The target is a nuclear transport factor 2 family protein from Lachnoclostridium.

Target sequence: MLHTFIKDYYNTISFDRVEEWKEEALRDFFVRNAILFEYKDGIYHRKTIEEYVSEFTSLIKFHPECFEKGFQEKQVSVKIIENDIGMLVSSEYEKCYRISGKEIKEYGINNMSIVKEEGILKIACLIC

Starting nanobody binder, numbered sequentially along the chain: QVQLVESGGGLVQPGGSLRLSCAASRSISDLLFVGWYRQAPGKERESVASHYPGLSPTYADSVKGRFTISRDNAKNTVYLQMNSLKPEDTAVYYCTTLGPGLTFQSWGQGTQVTVSS

Modelled complex:
């Protein structure tokens, strides 16, 4: 259940063609008031889920050359802590895309707090 | 998050030159992409000049040979040198950056360039 949820998350953010990208599909993994932080150079940048998904759509619009062969986030590892009030996930991933025929691979970490909302798994907080 | 401030726009006659500057609020040495886009009245924003470090800069066909993108990492500044300006170059020019991993896309507020007699 939780391992499938994480796999589906990576499959949803990944695509072979830009026409496959759907903001609403990724947004559905999150509770409405989810809190997101992007970490860079010692600083956490807070974002709403709306900002997060719309920024990716903007990347596709203004940097189509980065997506000619699609975009992938592939799960490398997952660690889960599960108890009565929720689930914590730490997942390493590999990000893959191409610029001018050159493949770029980068590694990152997704730290997720996951809750059940009406029996459905949702991400309440993402640090990436 | 990088804050970007463009400057150097203005009114210039056809055939003239302008140099646009884009000051970044933090280091630009590790960015995946720096670039200049423009938007003319009634048109969509379009790419003008693009640079992915490690690759040659690229330019829109309409400005190739006339415009040059450059950067000064020590000053955290991106430049657009615009020569042989034409009325068709009239637009608001925007600086934009993109961080590693296709992250932290930033846009400046824009600077107006007007090429008119």
């Amino acid at each position: 259940m939780l391992h499938t949820f994480i796999k589906d998350y990576y499959n949803t953010i990944s695509f072979d063609r830009v026409e496959e990208w759907k903001e609403e599909a990724l947004r559905d993994f999150f509770v409405r008031n989810a809190i997101l932080f992007e970490y860079k150079d010692g600083i956490y940048h807070r974002k709403t889920i709306e900002e997060y998904v719309s920024e990716f759509t903007s990347l596709i619009k203004f940097h189509p050359e980065c997506f000619e062969k699609g975009f992938q986030e592939k799960q490398v590892s997952v660690k889960i802590i599960e108890n009565d009030i929720g689930m914590l996930v730490s997942s390493e991933y590999e990000k893959c895309y191409r610029i001018s025929g050159k493949e770029i691979k980068e590694y990152g970490i997704n730290n997720m707090s996951i809750v059940k909302e009406e029996g459905i798994l949702k991400i309440a907080c993402l640090i990436c | 998050q990088v804050q970007l401030v463009e400057s150097g726009g203005g009114l210039v006659q056809p055939g003239g030159s302008l140099r646009l500057s884009c000051a970044a609020s933090r280091s630009i040495s590790d960015l995946l992409f720096v670039g200049w886009y423009r938007q003319a009245p009634g048109k969509e924003r379009e790419s003008v000049a693009s640079h992915y470090p490690g690759l040659s800069p690229t330019y829109a066909d309409s400005v190739k040979g006339r415009f040059t993108i450059s950067r000064d990492n020590a000053k955290n500044t991106v430049y657009l040198q615009m020569n042989s300006l034409k009325p068709e170059d009239t637009a608001v020019y925007y600086c934009t950056t993109l961080g590693p991993g296709l992250t932290f896309q930033s846009w400046g507020q824009g600077t107006q360039v007007t090429v008119s007699s």

All structures and changes in binding described here are computed predictions, not measurements.

## Round 1

Problem: Binder Leu32, in CDR1, packs against target Ile99. What does changing Leu32 to Arg do to predicted affinity?

Solution: It lowers it, so the starting design remains the reference. Arg32 forms a salt bridge with target Glu106, and binder Asp30 gains one with target Lys40. These apparently fail to repay the lost hydrophobic contact.

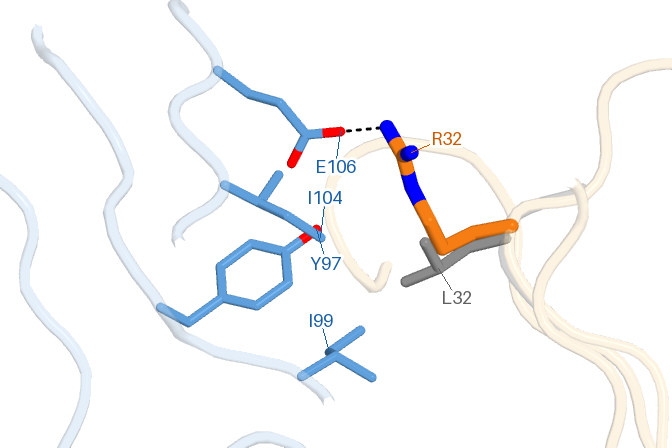
Leu32 to Arg, with the old side chain gray, the new one orange, and target Tyr97, Ile99, Ile104 and Glu106 blue. Dashes in these pictures mark polar contacts in a single prediction; the text goes by what most predictions agree on, which may be fewer bonds.

## Round 2

Problem: Binder Phe33 touches target His63, while Leu102 in CDR3 nestles among target Cys66, Phe67, Phe71 and Tyr97. True or false: Phe33 to Val with Leu102 to Arg strengthens predicted binding.

Solution: False; predicted binding gets far weaker, and no reliable bound arrangement emerges. Placing a charge in that hydrophobic cluster is a likely cause, though Val33 may contribute.

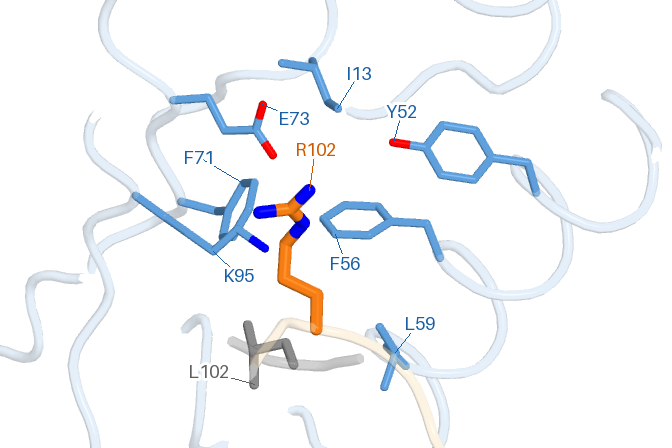
Leu102 to Arg, overlaid on the reference pose near target Leu59, Phe71, Glu73 and Lys95.

## Round 3

Problem: Binder Tyr52, in CDR2, hydrogen-bonds to target His63 and Glu65 and lies against Glu65, Cys66 and Ile99. Binder Phe104, in CDR3, contacts target Glu38, Lys40 and His45. Say we change Tyr52 to Phe and Phe104 to Leu. Gain, loss, or no real change?

Solution: A large predicted loss. Phe52 keeps the packing but lacks the hydrogen-bonding hydroxyl, and the smaller Leu104 reaches only target Lys40. Either change could be responsible.

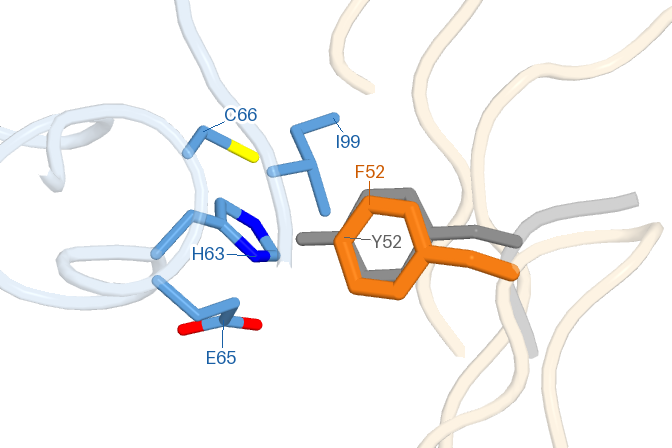
Tyr52 to Phe, beside target His63, Glu65, Cys66 and Ile99.

## Round 4

Problem: Binder Arg26, in CDR1, forms a salt bridge with target Asp41, and binder Tyr52 bonds to target His63 and Glu65. How do Arg26 to His and Tyr52 to Ile alter recognition of the target?

Solution: Predicted recognition worsens greatly. His26 has no stable partner, and Ile52 retains only target Ile99. Target His63 gains a hydrogen bond and packing from binder Tyr37 but loses touch with binder Leu98. The polar contacts surrendered probably outweigh this rearrangement.

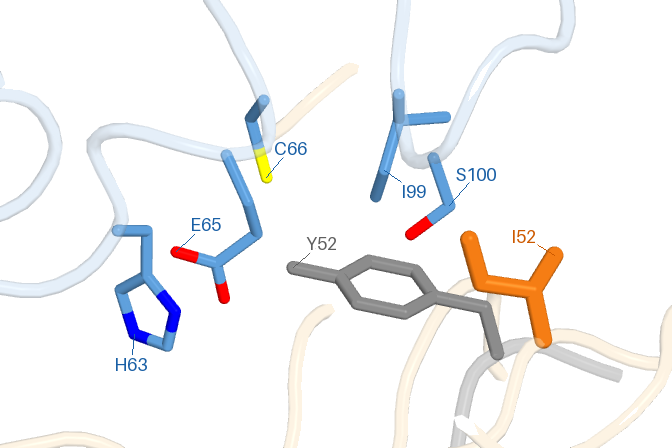
Tyr52 to Ile, beside target His63, Glu65, Cys66 and Ile99.

## Round 5

Problem: Binder Phe104 rests on target Glu38, Lys40 and His45. What does Phe104 to Tyr do to predicted affinity?

Solution: It lowers it. Tyr104 keeps only target Lys40, as leucine does. Although the surroundings are polar, the site seems to prefer the shape of a plain phenyl ring.

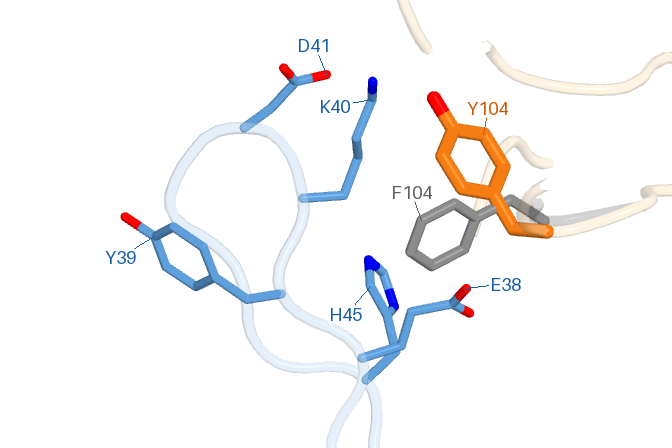
Phe104 to Tyr, with target Glu38, Lys40, Asp41 and His45.

## Round 6

Problem: Binder Leu102 sits among target Cys66, Phe67, Phe71 and Tyr97. True or false: Leu102 to Gly strengthens predicted binding.

Solution: False; binding is predicted to weaken sharply, and the binder cannot be placed with confidence. Glycine removes the side chain and makes the loop more flexible, so the result suggests that Leu102 is a hydrophobic anchor.

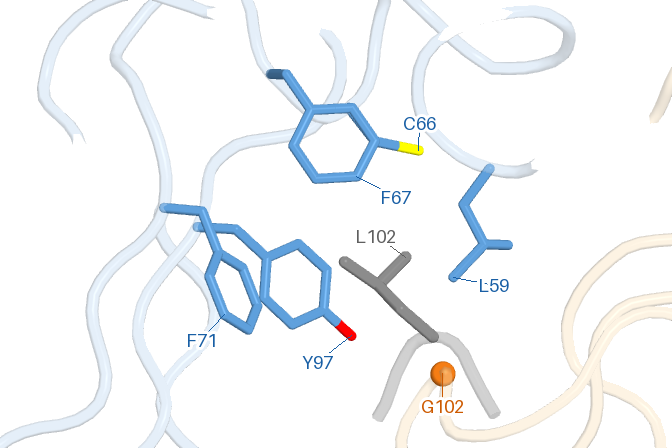
Leu102 to Gly, overlaid on the reference pose with target Cys66, Phe67, Phe71 and Tyr97.

## Round 7

Problem: Binder Val34, in CDR1, has no lasting target contact, and Pro100, in CDR3, grazes target Lys40 and Glu106. Say we change Val34 to Leu and Pro100 to His. Gain, loss, or no real change?

Solution: A predicted gain, and both substitutions enter the reference. Leu34 still lacks a target partner, and His100 grazes the same residues. The contacts do not explain the improvement, and neither substitution can take sole credit.

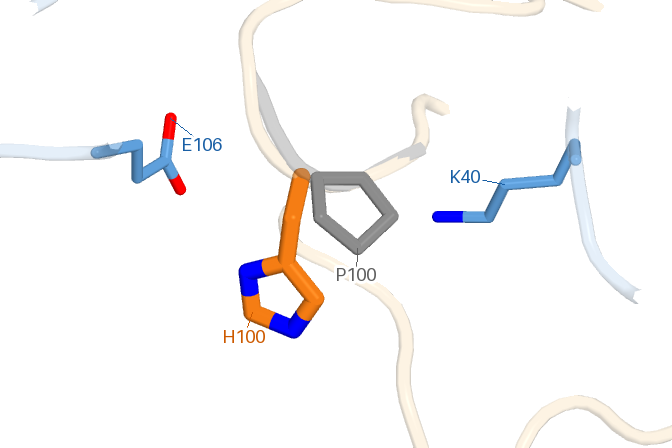
Pro100 to His, near target Lys40 and Glu106.

## Round 8

Problem: In the new reference, binder Arg26 only brushes target Ile43, while binder Leu32 lies against target Tyr97 and Ile99. How do Arg26 to Ser and Leu32 to Val alter recognition?

Solution: Predicted recognition worsens. Ser26 makes no stable contact, and Val32 keeps target Ile99 but loses Tyr97. Valine may be too short to span this patch, although the loss of Arg26 could also matter.

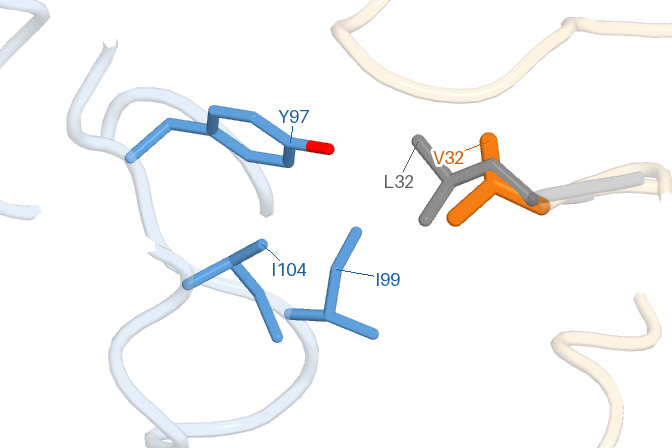
Leu32 to Val, with target Tyr97, Ile99 and Ile104.

## Round 9

Problem: Binder His100 lightly contacts target Lys40 and Glu106. What does His100 to Tyr do to predicted affinity?

Solution: It lowers it greatly, even though Tyr100 now packs against target Glu106. The bulkier ring might disturb the neighbouring loop backbone, but the contacts offer no clear explanation.

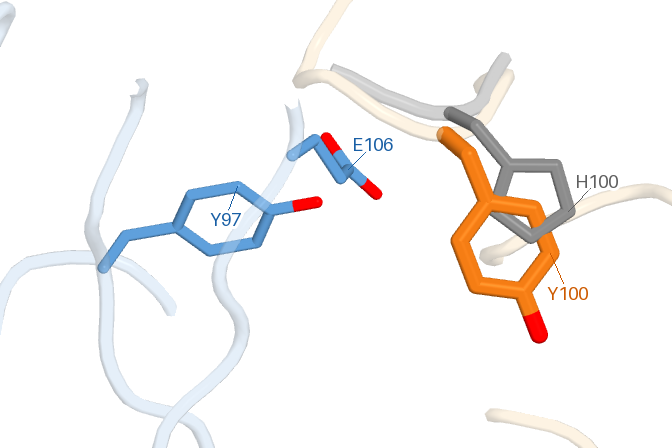
His100 to Tyr, near target Tyr97 and Glu106.

## Round 10

Problem: In the binder's CDR3, Leu98 touches target Leu59 and His63, and the Gly101 backbone hydrogen-bonds to target Lys95, Tyr97 and Glu106. True or false: Leu98 to Phe with Gly101 to His strengthens predicted binding.

Solution: False; predicted binding is much weaker, with no trustworthy model of the complex. The added rings plausibly crowd a loop that must approach the target closely.

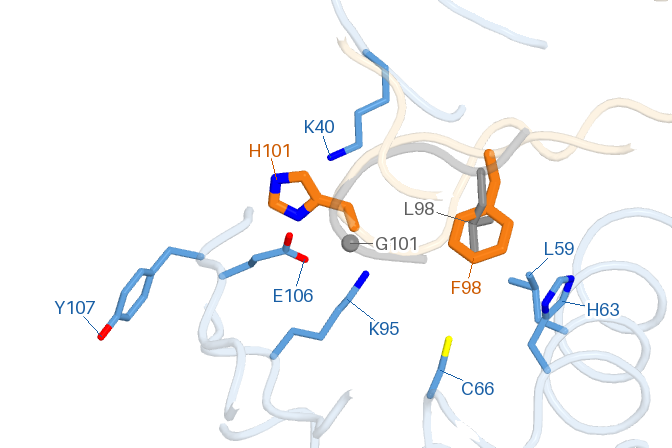
Gly101 to His and Leu98 to Phe, with target Leu59, His63, Lys95 and Glu106.

## Round 11

Problem: Binder Phe33, in CDR1, leans on target His63, while Pro57, in CDR2, has no consistent target contact. Say we change Phe33 to Tyr and Pro57 to Ile. Gain, loss, or no real change?

Solution: A predicted gain, and this variant becomes the reference. Tyr33 stays against target His63, and binder Leu55 newly packs against target Ile99 and Lys102. Removing proline may let CDR2 settle closer, but the substitutions' effects cannot be separated.

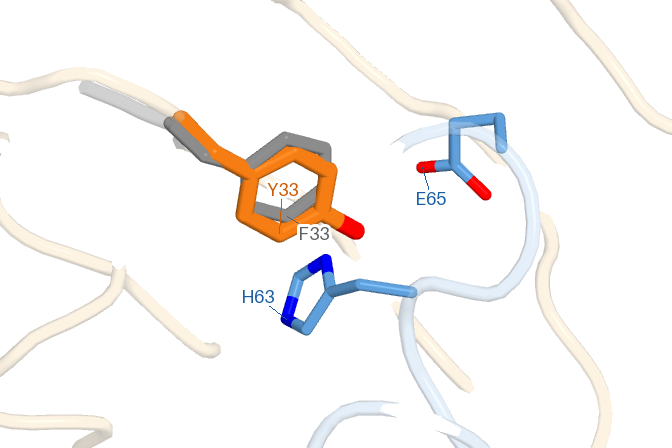
Phe33 to Tyr, beside target His63 and Glu65.

## Round 12

Problem: Binder Tyr33 rests against target His63. How does Tyr33 to Gly alter recognition?

Solution: Predicted recognition worsens. Gly33 loses the contact. Binder Ser50 gains a hydrogen bond to target Glu65, and binder Gln105 switches its hydrogen bond from target Ser58 to His63. These bonds seem a poor replacement for an aromatic ring against the histidine.

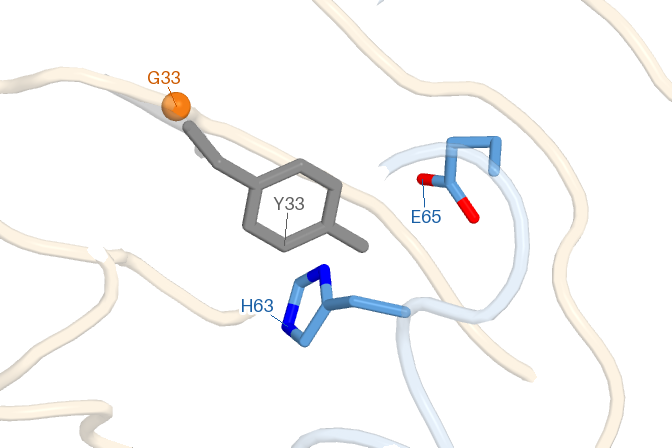
Tyr33 to Gly, beside target His63 and Glu65.

## Round 13

Problem: Binder Gly101 bonds through its backbone to target Lys95, Tyr97 and Glu106, and binder Leu102 occupies the hydrophobic cluster. What do Gly101 to Ser and Leu102 to Val do to predicted affinity?

Solution: They lower it greatly. Ser101 adds a side-chain hydrogen bond to target Glu106 but loses the backbone bond to Tyr97. Val102 falls short of target Phe71, and binder Gln1 loses its backbone bond to target His45. An underfilled cluster probably contributes, though serine may also strain the loop.

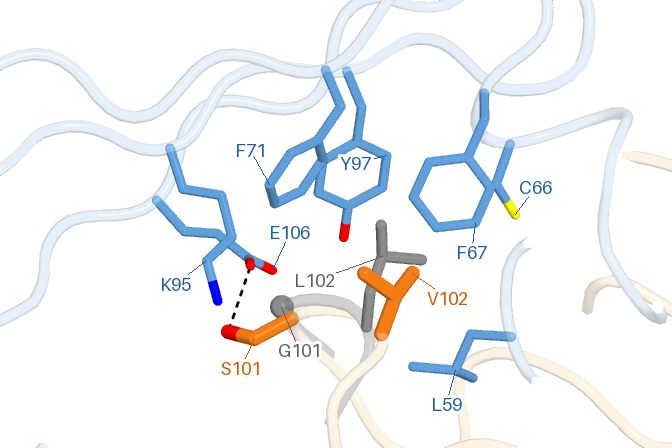
Leu102 to Val and Gly101 to Ser, with target Phe67, Phe71, Lys95, Tyr97 and Glu106.

## Round 14

Problem: Binder Leu98 contacts target Leu59 and His63, and binder Gly101 bonds to target Lys95, Tyr97 and Glu106. True or false: Leu98 to Arg with Gly101 to Pro strengthens predicted binding.

Solution: False; predicted binding falls steeply, and the binder's placement becomes uncertain. Arginine brings charge to a packing site, while proline restricts the backbone and removes its amide hydrogen. Either could unseat CDR3.

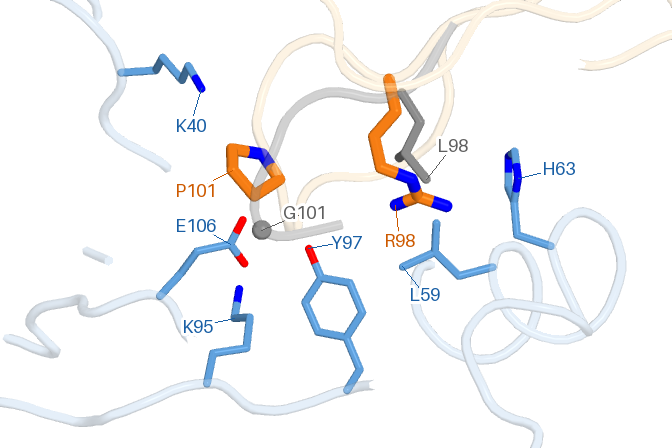
Gly101 to Pro and Leu98 to Arg, overlaid on the reference pose with target Leu59, His63, Lys95 and Glu106.

## Round 15

Problem: Binder Gly101 makes the same backbone bonds, and binder Phe104 covers target Glu38, Lys40 and His45. Say we change Gly101 to Ser and Phe104 to Asp. Gain, loss, or no real change?

Solution: A predicted loss. Ser101 merely skims target Glu106. Asp104 keeps only target Lys40 and sits near target Asp41, where like charges probably repel. Binder Gln1 and Leu98 also lose their contacts with target His45 and Leu59, respectively. Both substitutions may contribute.

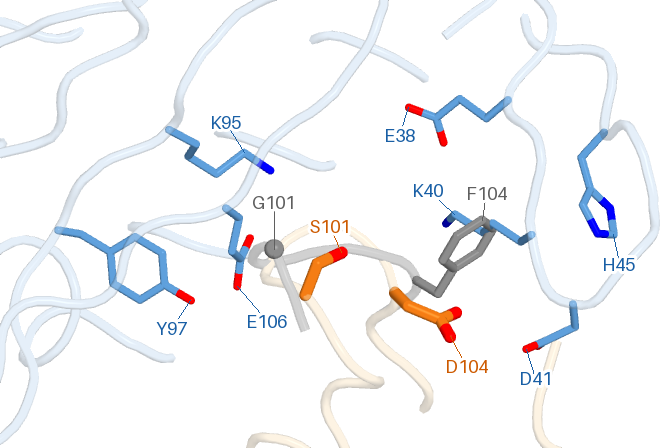
Phe104 to Asp and Gly101 to Ser, with target Lys40, Asp41, His45 and Glu106.

## Round 16

Problem: Binder Gly99, in CDR3, makes no persistent target contact. How does Gly99 to Asp alter recognition?

Solution: Predicted recognition improves, and Asp99 joins the reference. It just reaches target Lys40, while backbone bonds from binder Gln1 to target His45 and binder Gly101 to target Tyr97 disappear. Attraction to the positive lysine may help, but so faint a contact leaves the reason uncertain.

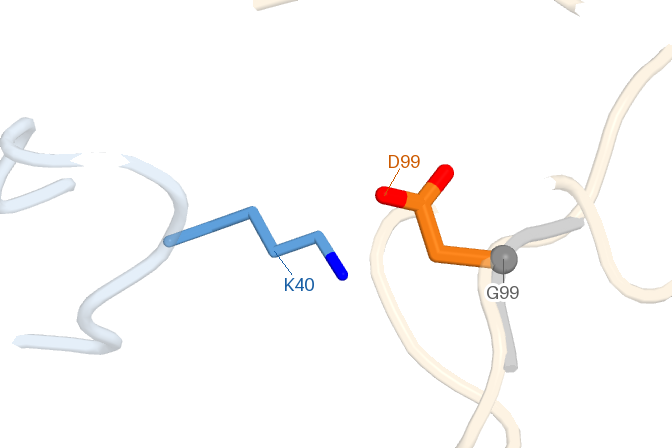
Gly99 to Asp, near target Lys40.

## Round 17

Problem: Binder Leu98 lies against target Leu59 and His63. What does Leu98 to Val do to predicted affinity?

Solution: It leaves it about unchanged, so the reference keeps Leu98. Val98 holds the same partners, and binder Gly101 regains its backbone bond to target Tyr97. A smaller aliphatic side chain appears sufficient here.

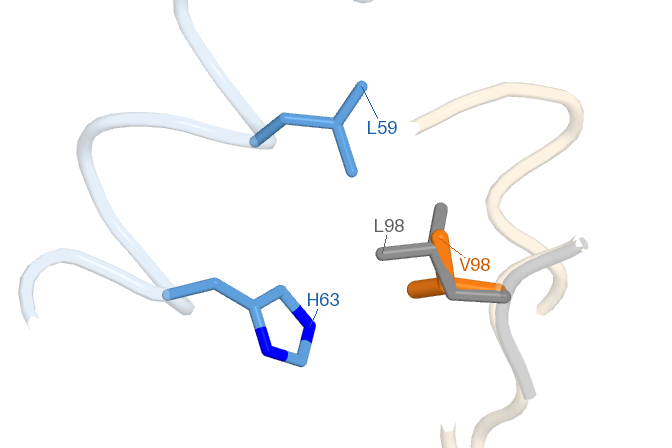
Leu98 to Val, with target Leu59 and His63.

## What the predictions favor

The best design comes from round 16 and is predicted to bind far better than the start. It carries Phe33 to Tyr, Val34 to Leu, Pro57 to Ile, Gly99 to Asp and Pro100 to His.

Final sequence: QVQLVESGGGLVQPGGSLRLSCAASRSISDLLYLGWYRQAPGKERESVASHYPGLSITYADSVKGRFTISRDNAKNTVYLQMNSLKPEDTAVYYCTTLDHGLTFQSWGQGTQVTVSS

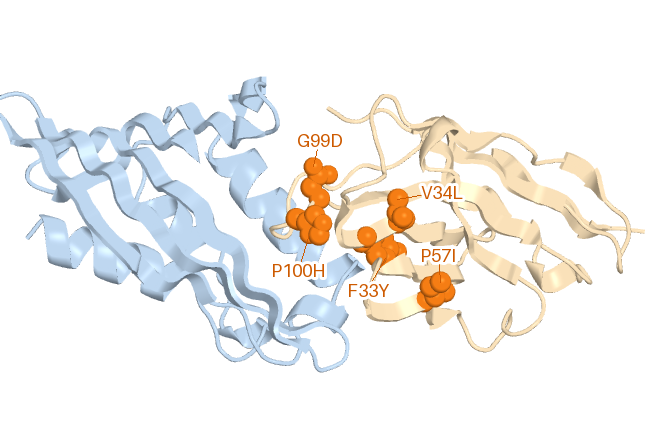
The final complex, with the target pale blue, the binder pale orange, and side chains that differ from the start as orange spheres.

The predictions favor a closely fitted CDR3. Binder Leu102 fills the target's cluster of Cys66, Phe67, Phe71 and Tyr97, binder Gly101 offers its backbone to target Lys95 and Glu106, and binder Phe104 spans target Glu38, Lys40 and His45. Binder position 98 accepts leucine or valine, and position 99 prefers aspartate to glycine.

In the binder's other loops, they favor an aromatic ring at 33 against target His63, tyrosine at 52 bonding to target His63 and Glu65, and leucines at 32 and 55 around target Ile99. Binder Leu34, Ile57 and His100 arrive in favorable pairs with little or no direct contact. Binder Tyr37, Arg45 and Trp107 surround target Phe62, and binder Gln105 bonds to target Ser58, though these positions remain untested.

The predictions disfavor stripping the side chain from binder position 33 or 102, arginine at 32, and tyrosine at 100 or 104. Variants with charge at 98, 102 or 104, or with Tyr52 or Gly101 replaced, also fare poorly, though always alongside another substitution. Overall, they favor preserving close packing over trading it for new polar bonds.